# Substitutions in a minibinder against a DUF4303 domain-containing protein

The target was a DUF4303 domain-containing protein from Gammaproteobacteria.

Target sequence: MSFQKLQQKIVAAGKKAFPAIRAQHPDEQFYFFGLYTSGSYSYVTPTCSTYQGLKEVVEAYQTEAYFAAMPKDELVKSLKWSPCDSPLHTEGEDYFEELDAELLFIDEELDRLYSGKPDEKEVDAFVHQIENCLIQAMKELDAAGVFGTPEERAQVTLGIMMGDQSTEDRIRFVKALNPPDLAEQFVLDQAEF

Starting binder sequence: MDIEKIKEKYEKGATLKDAVDYVEEFKEETSDKEEIEEFIDFLLKFKGDKDGLNKKILMKLVD

The two are predicted to dock like this:
Amino acid sequence: MSFQKLQQKIVAAGKKAFPAIRAQHPDEQFYFFGLYTSGSYSYVTPTCSTYQGLKEVVEAYQTEAYFAAMPKDELVKSLKWSPCDSPLHTEGEDYFEELDAELLFIDEELDRLYSGKPDEKEVDAFVHQIENCLIQAMKELDAAGVFGTPEERAQVTLGIMMGDQSTEDRIRFVKALNPPDLAEQFVLDQAEF
Amino acid sequence: MDIEKIKEKYEKGATLKDAVDYVEEFKEETSDKEEIEEFIDFLLKFKGDKDGLNKKILMKLVD
């Protein structure tokens, strides 16, 4: 298995998944499309967010005492870029289920690299290849127009996200995938309260 | 608190509500602030943005 083949399979799955997701929510305004994965890269799924979904989840959270006591703008900001809180999180994942087998070579290589006394440079180089594969897959999908018309694309942020992810890495992926104006707004939205 | 059960349930990530609920449940088992902070750091591996806004929100639960 190679990263070139993995990239091709992610693109093929995304070309089916993202248009299907958009078609299921025709009255919603998307602001985020992404790939979601784990820290061990054991799966890849879509993750998407809409302003309607954001409003829905904020309203649901405000029925709970802890979140009702939060300033609303803090709650909104924390949920806006939280894929796992999106009602659309992992929607379209069935198109990606064949990838689990294709990801096994990554799991095997990570196991090898972490056996004994790992070489930090060798680990970093391999993780960089994985990240590049995901970035290039998203760039191909973007070039294929799956995220909307040019006007719609200008209002949407693309990303790669995972549970075990730093703010720095989130920003790096967004900067790699978006025009500067969208990336700069994403950076501003990462600011603490 | 069953750490392996949390890992299995939230393999594809946890919501902010799930994280808050788990911290509140963990606080029934201990009042040690350092233990609670360590548990928050563990949960953030499944929530994302482990050093940003989510951490700030969860850390308010330490007291």

All structures and binding outcomes described here were computed by a predictive model, not measured.

## 1. Candidate K60R

With K60R, the binder was predicted to roughly match the running best, the starting design. Lys60, in binder helix 4, formed a salt bridge with target Glu74, and arginine preserved it. Either long, positive side chain apparently suited this acidic partner. The substitution was not carried forward.

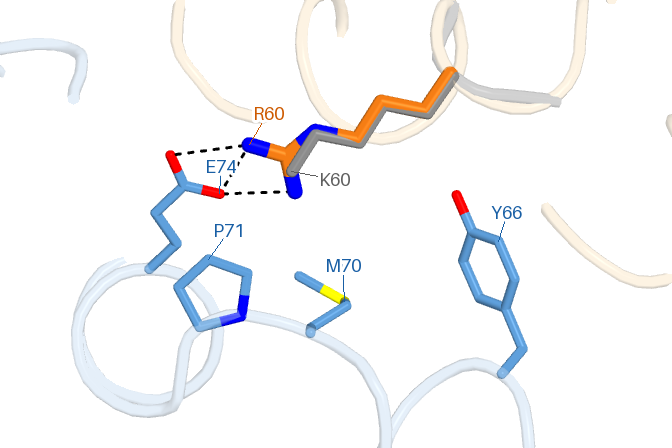
K60R near target Tyr66, Met70 and Glu74, with the old side chain gray, the new one orange and target residues blue. In every panel, a dashed line is a polar contact in that particular model; a bond that most other predictions lack is treated as absent in the text.

## 2. Candidate G48H, D49Y

What G48H with D49Y did to predicted binding was reduce it. In the binder loop between helices 3 and 4, His48 gave up glycine's backbone hydrogen bond with target Gly163 but reached target Tyr36, Ser82 and Met162, among others. Tyr49 still lay against target Arg170, without aspartate's salt bridge to it or hydrogen bond to target Thr167. The added bulk may not have repaid the lost polar contacts, and the pair was dropped.

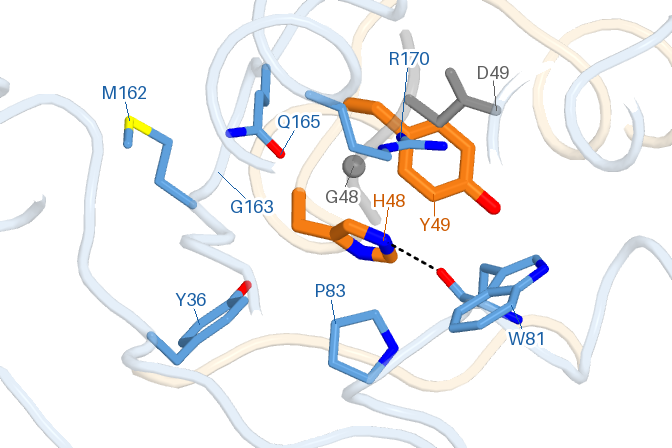
G48H and D49Y near target Tyr36, Met162, Gly163 and Arg170.

## 3. Candidate L16R

The L16R change hurt predicted binding severely and was discarded. Leu16, in binder helix 2, had nestled against target Tyr61, Phe67 and Leu79, while its backbone hydrogen-bonded to target Tyr61 and Asp85. With arginine, the model could not place the binder reliably, probably because this hydrophobic patch could not accommodate a long, charged side chain.

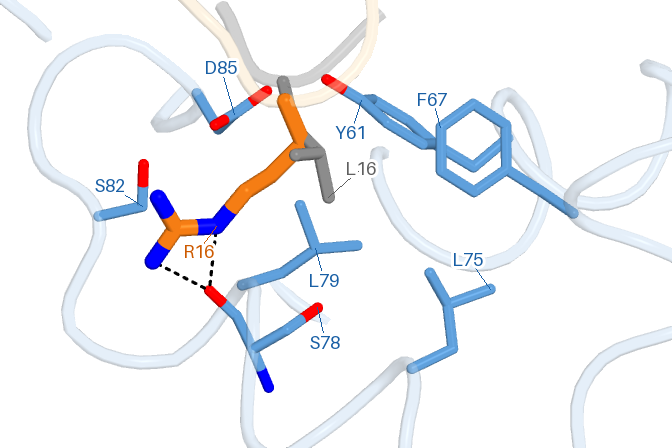
L16R near target Tyr61, Phe67, Leu79 and Asp85.

## 4. Candidate T15L, K56F

T15L with K56F was a large predicted loss for binding and was not kept. At binder loop position 15, leucine rested on target Asp85 as threonine had. In binder helix 4, Phe56 lay against target Phe193, replacing lysine's hydrogen bond to that residue's backbone. Both substitutions removed polar groups, but these modest contact changes did not explain so large a decline.

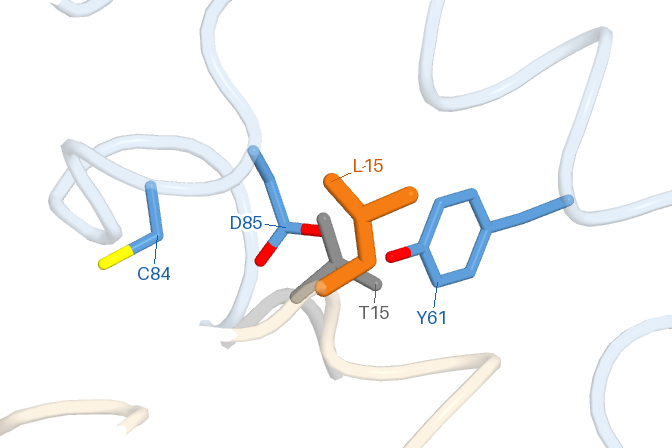
T15L near target Tyr61, Cys84 and Asp85.

## 5. Candidate L16F, D51N

In this model, L16F with D51N appeared to leave the binder far worse at binding the target. No dependable arrangement of the complex emerged, and the pair was dropped. Phenylalanine may have crowded the patch that held binder Leu16. Asparagine removed the charge of binder Asp51, a loop residue that had hydrogen-bonded to the backbone and side chain of target Thr167. Either could have been responsible.

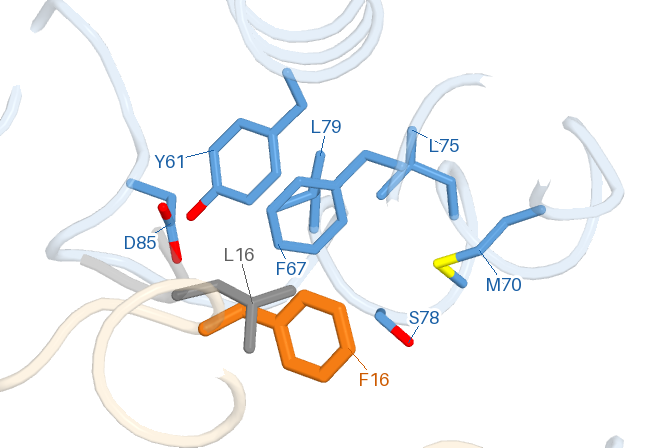
L16F near target Tyr61, Phe67 and Leu79.

## 6. Candidate D49S, D51L

With D49S and D51L in place, the running best was predicted to remain by far the better binder. Binder Ser49 offered target Arg170 a hydrogen bond instead of a salt bridge. Binder Leu51, whose side chain cannot hydrogen-bond, lost aspartate's hold on target Ser166 and Thr167 and found no lasting partner. This polar target loop seemed to favor the acidic residues, although their contributions were not separated.

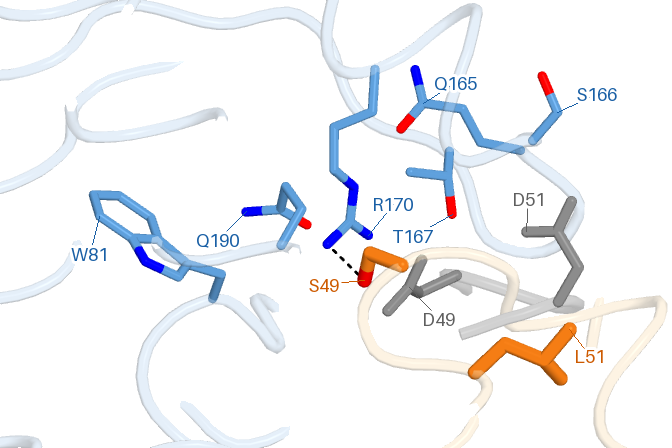
D49S and D51L near target Ser166, Thr167 and Arg170.

## 7. Candidate L61Y

The predicted effect of L61Y was to reduce binding, so leucine stayed. In binder helix 4, both the old and new side chains rested against target Tyr66, and the larger ring found no further partner. Elsewhere, binder Lys45 stopped packing against target Asp164, and binder Leu53 exchanged target Glu192 for Ser78. The contacts offered no clear cause for the decline.

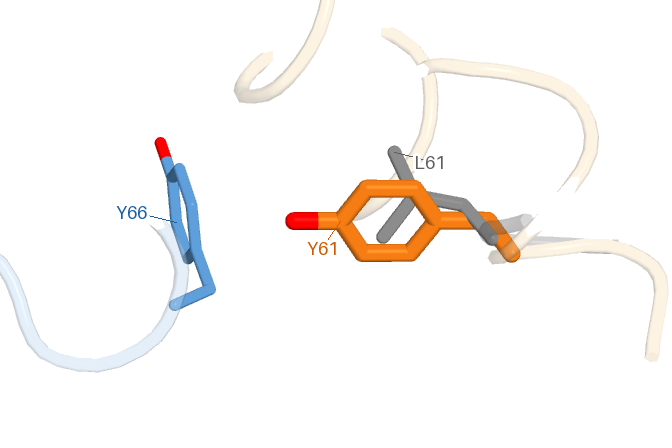
L61Y beside target Tyr66.

## 8. Candidate K12W, G48Q

The combined K12W and G48Q change hurt predicted binding and was set aside. Binder Lys12, in the loop before helix 2, had lain along target Tyr43 and Thr45, with a backbone hydrogen bond to target His89 and a salt bridge to target Glu93. Of these partners, tryptophan kept only Tyr43. Binder Gln48 merely grazed target Asp164 and Gln165, and binder Lys45 lost its hold on Asp164. Added bulk may have disturbed either loop.

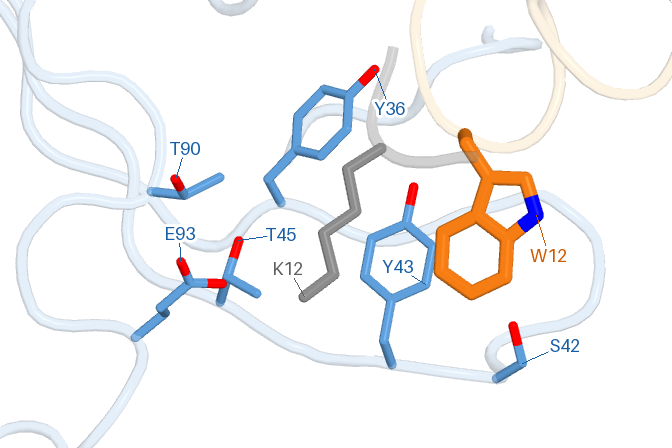
K12W near target Tyr43, Thr45 and Glu93.

## 9. Candidate K12Q, K60M

K12Q with K60M was a predicted loss for binding and was not adopted. Binder Gln12 made only a backbone hydrogen bond to target Tyr43. Binder Met60 traded the salt bridge with target Glu74 for nonpolar contact with target Tyr66 and Met70. The binder also shifted, bringing its Glu11 near the like charge of target Asp164. That repulsion may have contributed, but neither substitution could be singled out.

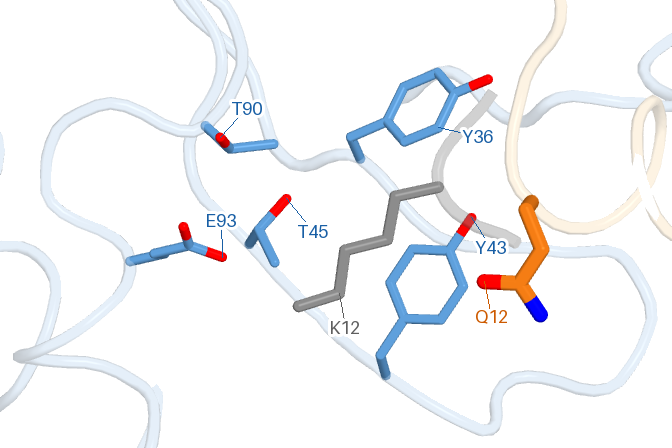
K12Q near target Tyr43, Thr45 and Glu93.

## 10. Candidate T15Y, K17M

In the model, T15Y with K17M appeared to leave the binder much worse at binding, and the pair was discarded. Binder Thr15 had touched target Asp85, while binder Lys17, in helix 2, had lain along target Tyr61, Glu64 and Phe67. The variant had no trustworthy placement on the target. Crowding by tyrosine and the loss of a positive charge near Glu64 were both plausible causes.

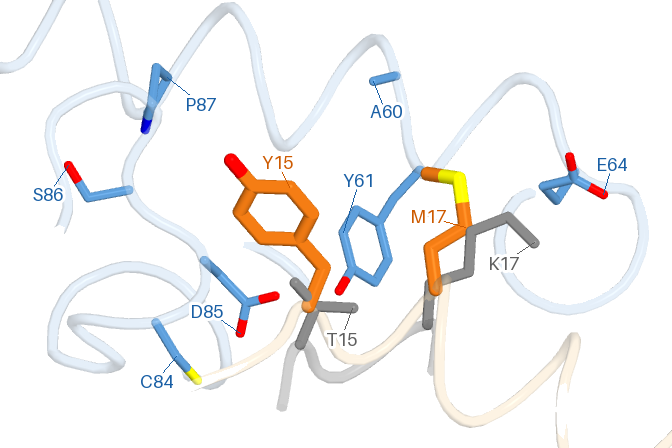
T15Y and K17M near target Tyr61, Glu64 and Asp85.

## 11. Candidate K12M

With K12M, the running best was predicted to be about matched, and it stayed in place. Binder Met12 lost the salt bridge with target Glu93 but preserved the packing on target Tyr43 and Thr45 and the backbone bond to target His89. Tryptophan and glutamine had not preserved that arrangement in their paired candidates. A long, slender, largely nonpolar chain therefore seemed more important here than charge.

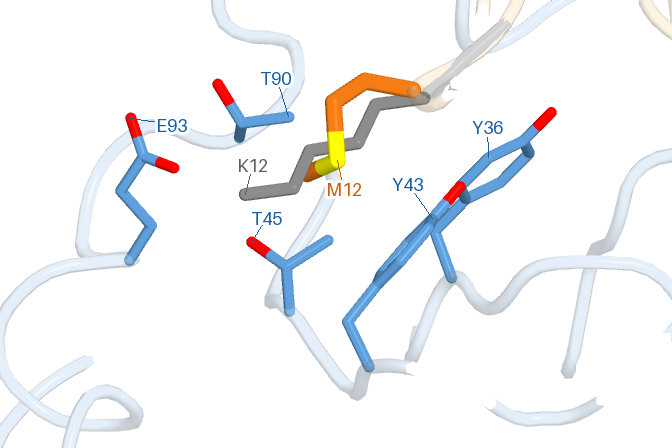
K12M near target Tyr43, Thr45 and Glu93.

## 12. Candidate D51Q, L53I

What D51Q with L53I did to predicted binding was reduce it sharply, and neither was kept. Binder Gln51 only brushed target Thr167, losing aspartate's hydrogen bonds. In binder helix 4, Ile53 stayed on target Lys77 but exchanged target Glu192 for Ser78 and Phe193. The binder shifted, and its Lys12 lost contacts. This result again suggested a need for Asp51, although the isoleucine could have contributed.

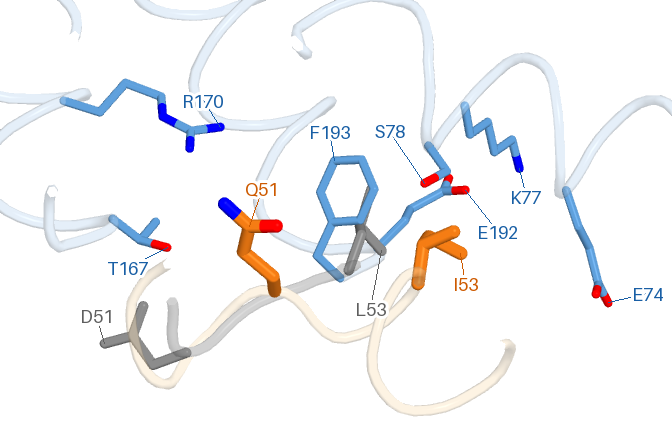
D51Q and L53I near target Lys77, Thr167, Glu192 and Phe193.

## 13. Candidate L16F, G48P

The L16F and G48P change hurt predicted binding badly and was dropped. The model could not settle on a bound position. Phenylalanine again put a larger side chain where binder Leu16 had fitted against target Tyr61, Phe67 and Leu79. Proline, rigid and lacking a backbone NH, may also have distorted the binder loop where Gly48 had bonded to target Gly163.

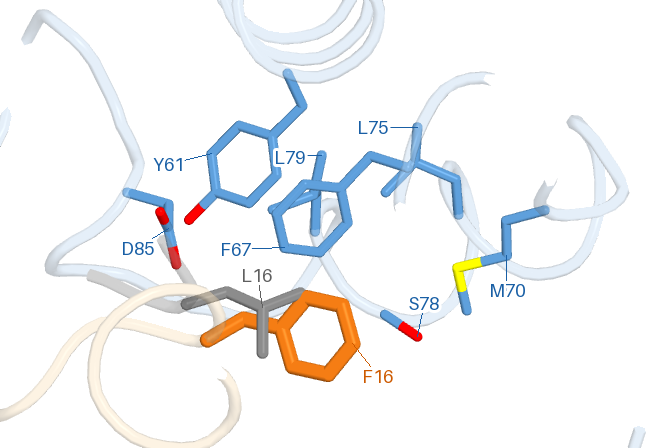
L16F near target Tyr61, Phe67 and Leu79.

## 14. Candidate K47L

K47L was a predicted gain for binding and became the running best. Binder Lys47, in the loop after helix 3, had hydrogen-bonded to target Ser82 and formed a salt bridge with target Asp85. Leucine lost both and only skimmed target Tyr36 and Cys84, so its own contacts did not explain the gain. The loop may have settled more favorably: the backbone of binder Gly48 switched from target Gly163 to Arg170, and binder Lys50 now packed against target Asp164.

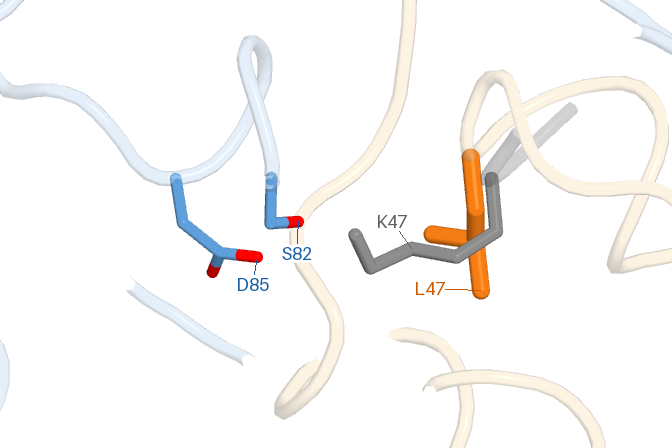
K47L near target Ser82 and Asp85.

## 15. Candidate N54H

In this model, N54H appeared to leave the binder no better or worse at binding than the K47L design. Asn54, in binder helix 4, had hydrogen-bonded to target Ser82. Histidine instead leaned on target Ser78 and bonded to its backbone. One polar contact seemingly stood in for another, and asparagine was retained.

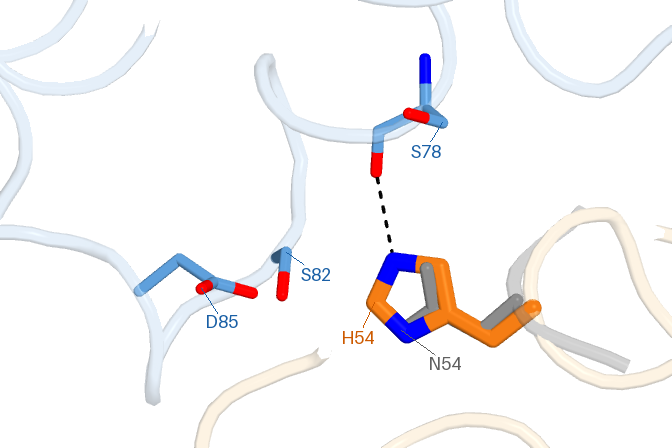
N54H near target Ser78 and Ser82.

## 16. Candidate F26L, K45L

With F26L and K45L added, the running best was predicted to be outperformed, and both were carried forward. Position 26, in binder helix 2, had no persistent target contact with either side chain. In binder helix 3, Leu45 packed against target Asp164 as lysine had, but without the backbone hydrogen bond, while binder Asp49 regained a salt bridge with target Arg170. Changes within the binder may have helped position this loop, but neither substitution was tested alone.

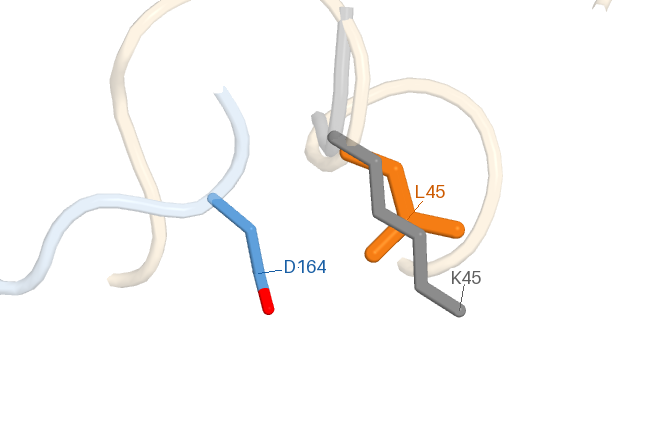
K45L beside target Asp164.

## Final design and target preferences

The best design overall carried F26L, K45L and K47L. It was predicted to bind far better than the starting design, with a confidently modelled interface.

Final binder sequence: MDIEKIKEKYEKGATLKDAVDYVEELKEETSDKEEIEEFIDFLLLFLGDKDGLNKKILMKLVD

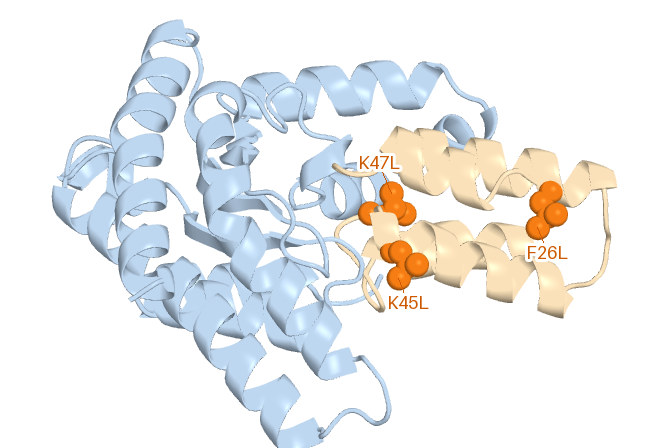
The whole final complex, with the target pale blue, the binder pale orange and the side chains that differ from the start as orange spheres.

The predictions favored leucine at binder position 16, against the hydrophobic patch around target Tyr61 and Phe67. Binder Lys17, Val20, Ile57 and Leu61 covered the adjoining aromatic surface, including target Tyr66. On the polar target segment from Asp164 to Arg170, they favored a binder loop with Gly48, Asp49 and Asp51, although these were only replaced in paired candidates.

Binder position 12 accepted lysine or methionine along target Tyr43 and Thr45, position 54 accepted asparagine or histidine, and position 60 accepted lysine or arginine opposite target Glu74. Leucine was favored at position 47 despite the loss of a salt bridge, and at positions 26 and 45 as a pair.

The clearest substitutions to avoid were arginine at binder position 16 and tyrosine at 61. Candidates that replaced binder Thr15, Gly48, Asp49 or Asp51, or put phenylalanine at 16, were also all predicted to bind less well.